Binder mutations at the surface of a fungal kinase-domain protein

The surface covered by this binder combines a helical stretch, carrying tryptophan, valine and lysine side chains, with neighbouring loops rich in arginine and glycine. It belongs to a fungal-type protein kinase domain-containing protein from Onygenales. The binder is a helical miniprotein of 75 residues. All structures and binding outcomes here are computed predictions, and none comes from an experiment.

Target sequence: MDAPKAFMLENASILLQVAGNRLPANVSSLQERMPQVEKSHLLHTESDVIRASIQYLLHPINVATSRLVPSSGRLFCRGEAREGGGCRTDLRWIYWNGSGWTNIAVLEFKNSRVLRWSDFKDAVSDQNNAKAMVDSAYGTHPHYTHFTNNAVWLSKQARKYAQNTGAPDVAIFDWDKMFIFNFYGMAEHLQNPVLAKGIWFEEGNSSQQGHTFRMILFGFLVRALQRQGIIT

Starting binder sequence: SIKEALEKLKRAVMKLFDQDGVKEKILKEIKKAKLTKKQKKRLLKALEKLGEDQVYIVLDVIEELIFEAEEEERQ

Modelled complex:
């Protein structure tokens, strides 16, 4: 079995470096952490997290990314309604080049109880262990993945978004934690999330300048735009 | 307890993904779970709106119900 090649470069420090290298002038707000006062509003539901994130995460990101794309095109940040009128939507970045659309990346919001480190920790990988992790996952039952519990269904949901959009870059965010998947180079026919791996990220404290959700999500989008050949 | 029943339902639903007729199988698991009528109705309504490839999203509703059950225990 062939291991996917494309996700060997994905770790938090690389995404933060990518973000730093591309940070537009006068967009220093990306180095700021999520406002702690918003946690006092008891972000209980996915909708609560979305509401807070629009102002404090998405807006700064969309300002910064709008400065990166070619003037011949435009980047849009949109929610998508589910078939049958469901309330739940994923958030997508899509790019218009003047003649056609390209899905860039997906962001999914969850309430604070869904993302748990213990469910993800054995699927976090880097360049050095990715192949070994894929190979060993084929021996596991019944899901053939190192994700456990909530992370199994989260990885299946994230993979479905990647399959449906053609965009391999998917992130999940709950205000306190972010997990970043990369499905680039994975075979289209594999429905098992065993080949998914990613980055677990939590913000740094006030002494860790630039270790923020805004910065890592910006790096995530820069990398996704680079992957699609929209920017260099 | 209600929390235990919800956790059991969650585990059962997790085992059903990638099976044929997964929506019907999840519906059966919801009906036999030891939950209140109101909780079952909420889950069934959510499942009704989902396509066969979206049924794992019912887990979002289960997690909301677990949170609500935990909040009731604190009061």
């Amino acid at each position: 079995m062939d291991a996917p090649k494309a996700f060997m470069l994905e770790n938090a420090s690389i995404l933060l470096q990518v973000a730093g290298n591309r940070l537009p002038a006068n967009v220093s707000s990306l180095q700021e952490r999520m406002p702690q006062v918003e946690k006092s509003h008891l972000l209980h539901t996915e909708s609560d997290v979305i509401r807070a994130s629009i102002q404090y995460l998405l807006h700064p990101i969309n300002v910064a990314t709008s400065r990166l794309v070619p003037s011949s095109g435009r980047l849009f940040c949109r929610g998508e309604a589910r078939e049958g009128g469901g309330c739940r939507t994923d958030l997508r970045w899509i790019y218009w080049n003047g003649s056609g659309w390209t899905n860039i990346a997906v962001l999914e919001f969850k309430n604070s109880r869904v993302l748990r480190w213990s469910d993800f920790k054995d699927a976090v990988s880097d360049q050095n262990n990715a192949k070994a992790m894929v190979d060993s996952a084929y021996g596991t039952h019944p899901h053939y993945t190192h994700f456990t519990n909530n992370a199994v269904w989260l990885s299946k949901q994230a993979r479905k978004y990647a399959q449906n959009t053609g965009a391999p870059d998917v992130a999940i965010f709950d205000w306190d934690k972010m997990f970043i998947f990369n499905f680039y180079g994975m075979a289209e026919h594999l429905q098992n999330p065993v080949l998914a791996k990613g980055i677990w990220f939590e913000e740094g404290n006030s002494s860790q300048q630039g270790h923020t959700f805004r910065m890592i999500l910006f790096g995530f989008l820069v990398r996704a735009l680079q992957r699609q050949g929209i920017i260099t | 307890s209600i929390k235990e029943a919800l956790e059991k339902l969650k585990r059962a639903v997790m085992k059903l993904f990638d099976q044929d007729g997964v929506k019907e199988k999840i519906l059966k698991e919801i009906k036999k779970a030891k939950l209140t009528k109101k909780q079952k109705k909420r889950l069934l309504k959510a499942l009704e709106k989902l396509g066969e490839d979206q049924v794992y999203i019912v887990l979002d509703v289960i997690e909301e119900l677990i949170f609500e059950a935990e909040e009731e225990e604190r009061q």

Every mutation is in the binder. Each mutant is made from, and compared with, the baseline, meaning the best design up to that point.

1. Q: Lys49, in the binder's third helix, just brushes target Glu83. What does Lys49Glu do? A: It is expected to hurt, so the starting design remains the baseline. The mutant cannot be placed reliably on the target. Repulsion from target Glu83 may contribute in this setting, though so faint a contact is thin evidence.

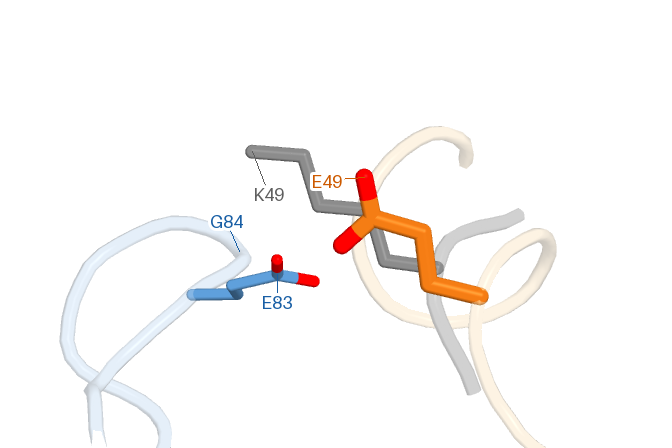
Lys49Glu near target Glu83 and Gly84, with the old side chain in gray, the new one in orange and target residues in blue. Throughout, dashed lines are the polar contacts of just the one model drawn; the text goes by what most predictions agree on, which may be fewer bonds.

2. Q: Ile57, in the binder's fourth helix, grazes target Arg82 and Arg88. How does Ile57Asn fare? A: The modelled interface improves, and this mutant becomes the baseline. Asn57 only skims target Gly86, but binder Asp53 and Glu63 gain salt bridges to target Lys160 and Arg116, respectively, while some packing on target Lys160 and Arg88 is lost. A polar side chain probably suits this charged loop better than a hydrophobic one.

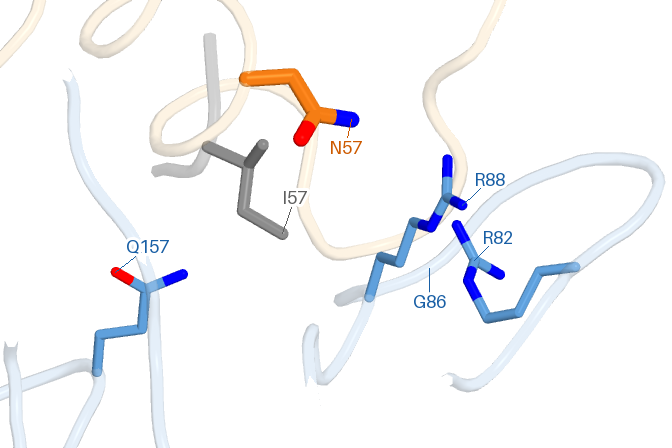
Ile57Asn with target Arg82, Gly86, Arg88 and Gln157.

3. Q: Gly51, in a binder loop, lies lightly against target Gly85 and Gly86. What follows from Gly51Asn? A: The modelled interface deteriorates sharply. Asn51 finds no lasting partner on the target. Glycine may permit a backbone turn or close approach that a larger residue disturbs.

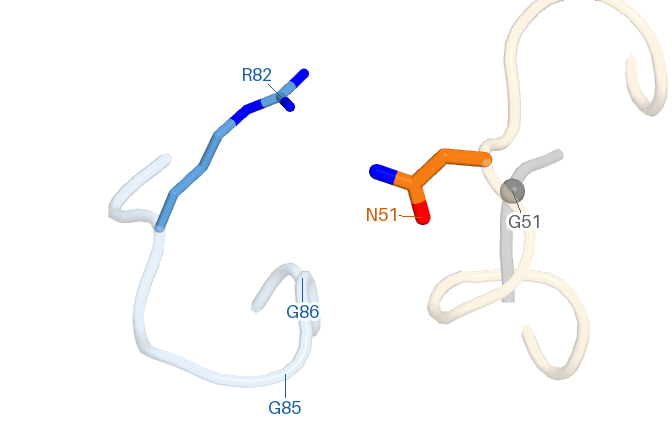
Gly51Asn beside target Arg82, Gly85 and Gly86.

4. Q: Binder loop residue Asp18 forms a salt bridge with target Lys156 and a hydrogen bond to the backbone of target Met1. In the fourth helix, Asn57 skims target Gly86, and Asp60 pairs with target Lys110 close to target Glu46 and Glu108. What about Asp18Tyr/Asn57Leu/Asp60Phe? A: The combination is expected to hurt greatly. No dependable arrangement of the complex emerges. Trading salt bridges for bulky rings is a plausible cause, but the individual effects cannot be separated here.

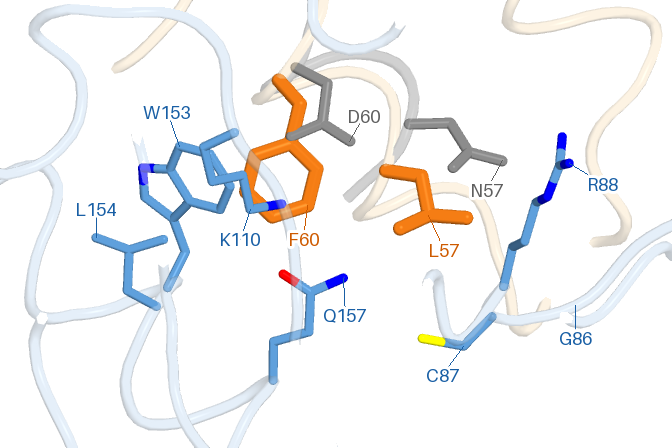
Asp60Phe and Asn57Leu overlaid on the baseline pose, with target Gly86, Arg88, Lys110 and Trp153.

5. Q: Met14, in the binder's first helix, rests against target Val152 and Trp153. What happens with Met14Glu? A: There is a large deterioration in the modelled interface. The binder shifts, and Glu14 scarcely reaches target Trp153. A carboxylate is probably a poor substitute for methionine on this nonpolar patch, since burying a charge is costly.

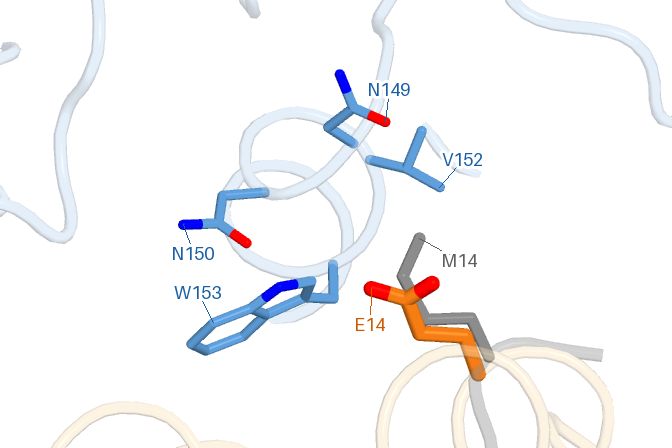
Met14Glu with target Asn149, Asn150, Val152 and Trp153.

6. Q: Phe67, in the binder's fourth helix, nestles against target loop residues Leu42, His44, Ser112 and Arg113. How does Phe67Asp compare? A: It is expected to hurt badly. The binder's placement becomes uncertain. Although aspartate could in principle pair with an arginine, it likely cannot replace a broad ring that spans both loops.

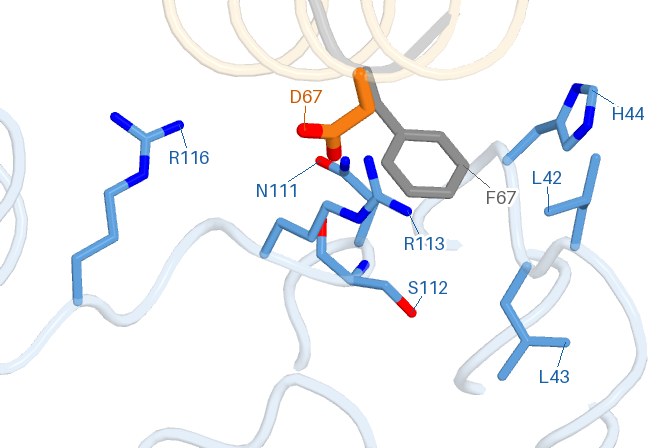
Phe67Asp overlaid on the baseline pose, with target Leu42, His44, Ser112 and Arg113.

7. Q: Binder Met14 covers target Val152 and Trp153, and binder Asp18 pairs with target Lys156. Glu64, in the fourth helix, lies against target Thr45 and Asn111 and hydrogen-bonds to the backbone of target Glu46. What does Met14Lys/Asp18Tyr/Glu64His do? A: The modelled interface deteriorates severely, and no trustworthy placement results. Losing nonpolar packing and a salt bridge together could explain this, although no single mutation can be blamed.

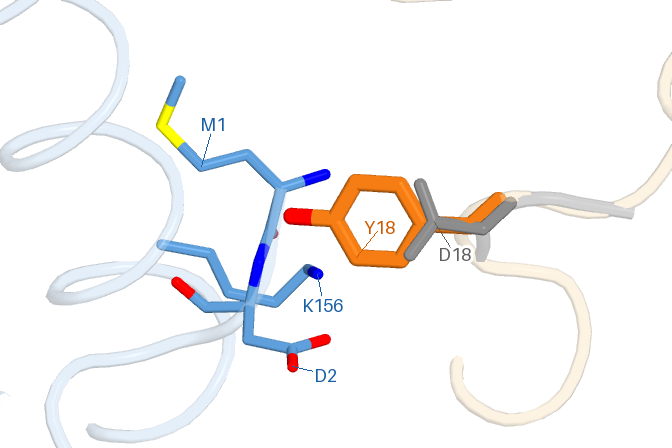
Asp18Tyr overlaid on the baseline pose, with target Met1, Asp2 and Lys156.

8. Q: Arg74, near the end of the binder's fourth helix, sits close to the like charge of target Arg113. What is the effect of Arg74Glu? A: The reversal is expected to hurt considerably. Glu74 makes no consistent target contact. Binder Asn57 gains a hydrogen bond to target Gln157, but the salt bridges from binder Asp53 to target Lys160 and from binder Glu71 to target Arg113 disappear. Arg74 may steady its own glutamate-rich helix, though its target contacts do not explain the result.

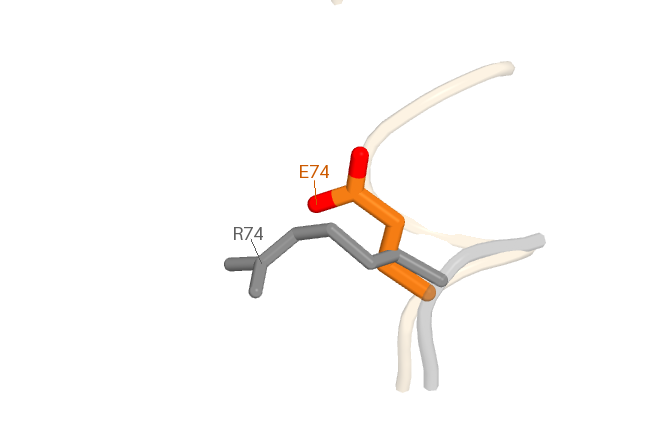
Arg74Glu with the baseline binder overlaid on the mutant's pose and no target residue near enough to draw.

9. Q: Tyr56, in the binder's fourth helix, lies across target Trp153, Lys156 and Gln157. How does Tyr56Thr fare? A: The modelled interface deteriorates. Thr56 retains only the contact with target Gln157, and binder Met14 loses its packing against target Val152. The short side chain apparently cannot cover the target helix as the ring does.

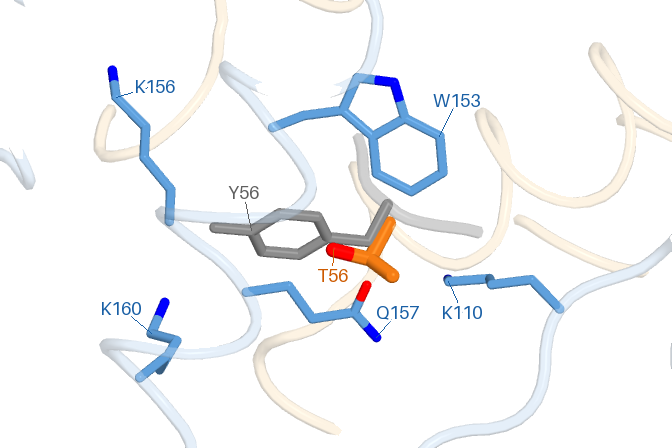
Tyr56Thr with target Trp153, Lys156, Gln157 and Lys160.

10. Q: Along the binder's fourth helix, Tyr56 covers target Trp153, Lys156 and Gln157, and Glu64 meets target Thr45, Glu46 and Asn111. Binder Glu63 touches target Val114, pairs with target Arg116 and hydrogen-bonds to target Asn150. What comes of Tyr56His/Glu63Leu/Glu64Leu? A: Together they are expected to hurt a great deal. The complex is too uncertain to show new contacts. Leucine side chains cannot make the glutamates' polar bonds, which may matter, but the smaller ring at position 56 could also contribute.

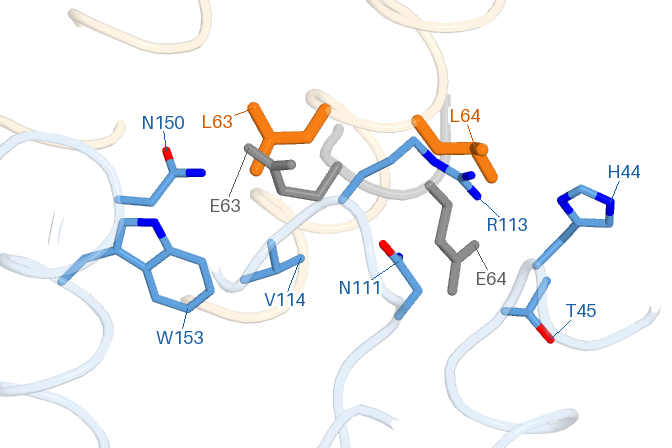
Glu63Leu and Glu64Leu with target Thr45, Asn111, Val114 and Asn150.

11. Q: Binder Asp18 bonds to target Lys156 and the backbone of target Met1, while lying near the like charge of target Asp2. What does Asp18Val do alone? A: The modelled interface deteriorates markedly, leaving the binder without a well-defined position. The aspartate's polar bonds seem to outweigh any repulsion, which also fits both mutants containing Asp18Tyr.

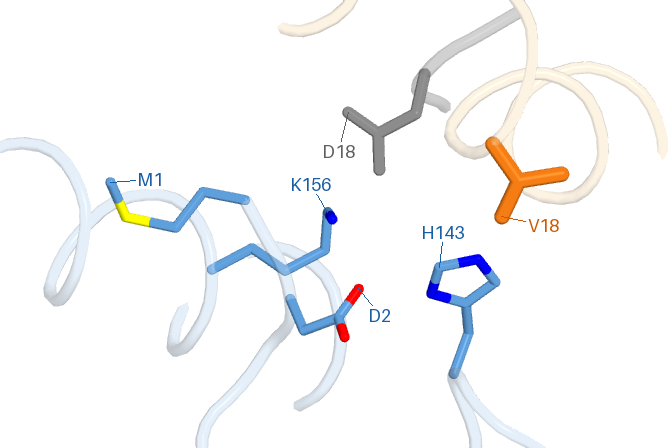
Asp18Val overlaid on the baseline pose, with target Met1, Asp2, His143 and Lys156.

12. Q: Binder loop residue Phe17 leans on target Trp153 and Lys156, binder Lys49 now grazes target Gly84, and binder Glu64 meets target Thr45, Asn111 and the Glu46 backbone. What about Phe17Ile/Lys49Glu/Glu64Ser? A: This set is expected to help, and all three mutations enter the baseline. Ile17 keeps the same partners. Glu49 lies against target Arg82 and forms a salt bridge with target Arg88, Ser64 hydrogen-bonds to the backbone of target His44, and binder Asp60 gains packing against target Glu46. This mutant alone cannot assign credit, but since Lys49Glu is unfavourable in the starting design, its effect may depend on the surrounding sequence.

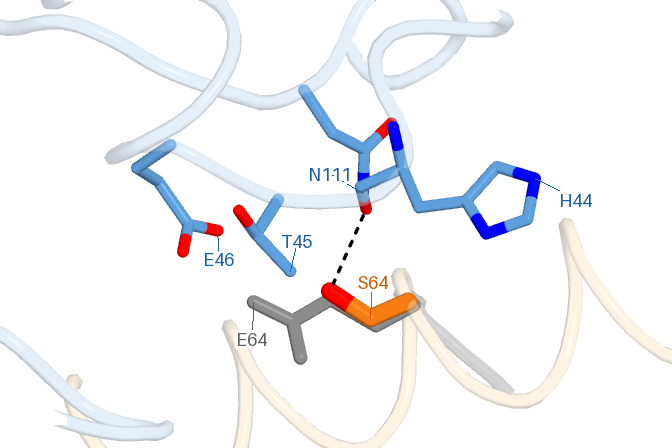
Glu64Ser with target His44, Thr45, Glu46 and Asn111.

13. Q: Binder Ser64 hydrogen-bonds to the backbone of target His44. What happens on reversing it with Ser64Glu? A: The modelled interface deteriorates steeply, so serine stays. Glu64 again reaches target Thr45 and the Glu46 backbone, but binder Phe67, Glu68 and Glu71 lose packing against target Leu42, His44 and Arg113, respectively. This isolates the value of Ser64 in this baseline: its small size probably lets the rest of the helix settle against the target loops.

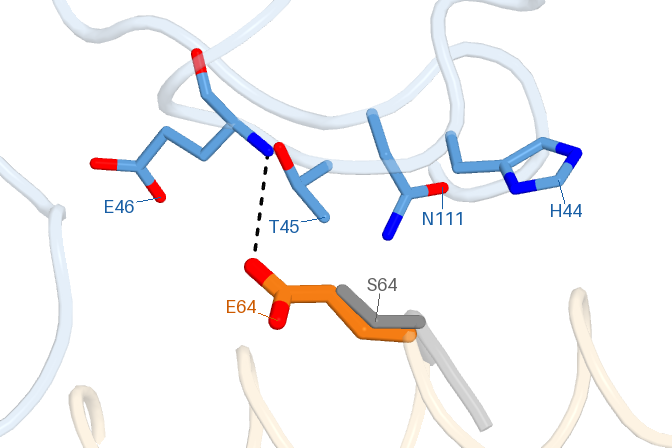
Ser64Glu with target His44, Thr45, Glu46 and Asn111.

14. Q: Asp53, in the loop before the binder's fourth helix, now forms a salt bridge with target Arg88. How does Asp53Pro compare? A: Proline is expected to hurt substantially. No reliable bound arrangement is found. The mutation removes a charge and restricts the backbone, and either could be responsible.

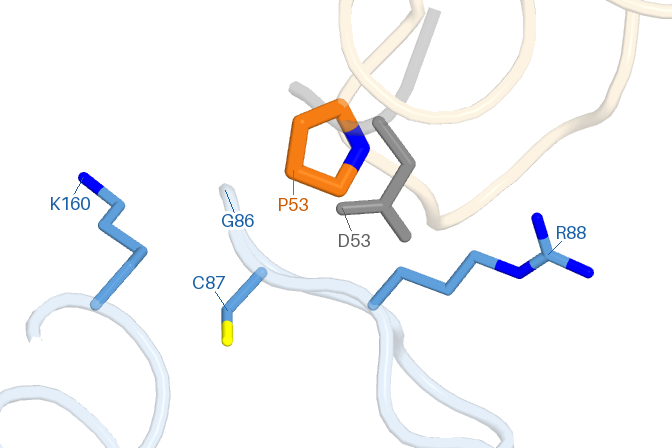
Asp53Pro with target Gly86, Cys87, Arg88 and Lys160.

15. Q: Leu50, in the binder's third helix, has no persistent contact with the target. What does Leu50Gly do? A: The modelled interface improves, and Gly50 joins the baseline. It only brushes target Arg82, but binder Asn57 now packs against that arginine, binder Ser64 hydrogen-bonds to target Asn111, and binder Phe67 meets target Ser112. Binder Glu71 loses packing against target Arg113. The benefit looks indirect, perhaps arising from extra room or flexibility at the end of the helix.

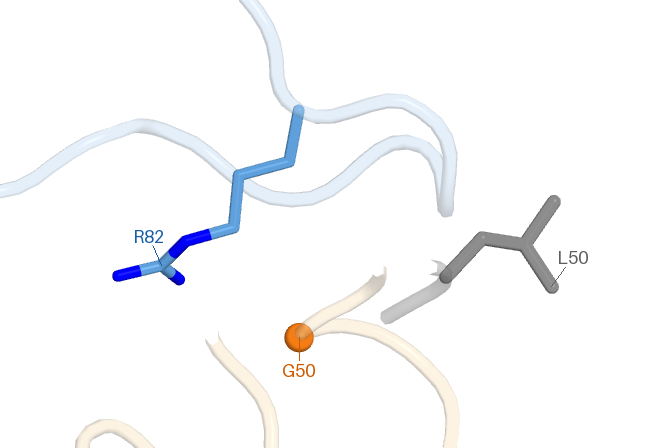
Leu50Gly near target Arg82, with the preceding binder overlaid on the mutant's pose.

16. Q: Leu59, in the binder's fourth helix, presses against target Trp153. What follows from Leu59Val? A: It is expected to hurt heavily, and leucine is retained. The mutant's position on the target is unresolved. Valine is shorter and less suited to helices, so it may fall short of the tryptophan or unsettle the binder.

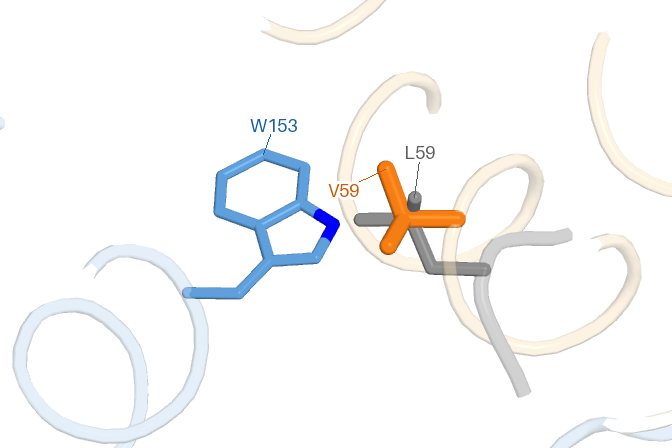
Leu59Val beside target Trp153.

The best design overall is mutant 15, which carries Phe17Ile/Lys49Glu/Leu50Gly/Ile57Asn/Glu64Ser. Its modelled interface is greatly improved over the start and is predicted with confidence.

Final binder sequence: SIKEALEKLKRAVMKLIDQDGVKEKILKEIKKAKLTKKQKKRLLKALEEGGEDQVYNVLDVIESLIFEAEEEERQ

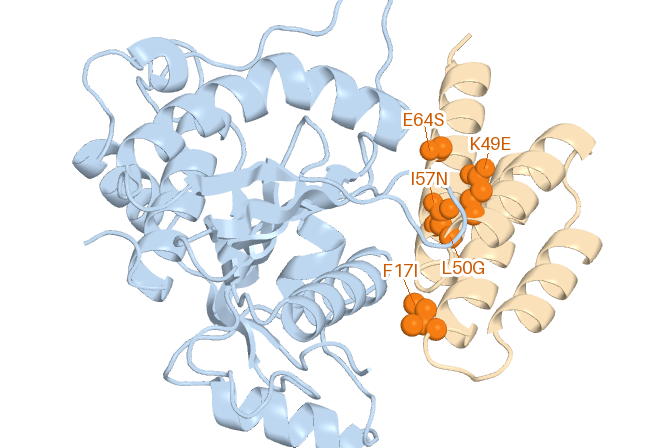
The whole final complex, with the target in pale blue, the binder in pale orange and side chains that differ from the start as orange spheres.

The predictions favor a binder with nonpolar side chains around target Val152 and Trp153. Binder Met14, Tyr56 and Leu59 carry this patch, joined by isoleucine or phenylalanine at position 17. Binder Phe67 supplies another broad contact, across the loops bearing target His44 and Arg113.

Around these contacts, they favor acidic residues facing the target's positive charges. Binder Asp18 pairs with target Lys156, binder Asp53 with target Arg88 and Lys160, binder Asp60 with target Lys110, and binder Glu63 with target Arg116, although Asp60 and Glu63 are mutated only in combinations. Near the target loops, small or polar binder residues are preferred: glycine at 50 and 51, asparagine at 57 and serine at 64. Separate benefits from binder Ile17 and Glu49 remain unproven, and in the final model Glu49 rests against target Gly86 without its earlier salt bridge.

The binder changes to avoid, on these predictions, are a charge at 14 or 67, a shorter side chain at 56 or 59, loss of the aspartate at 18, proline at 53 and a return to glutamate at 64. They also favor keeping binder Arg74 over glutamate, despite the nearby target Arg113, so a neighbouring like charge is not enough reason to reverse one.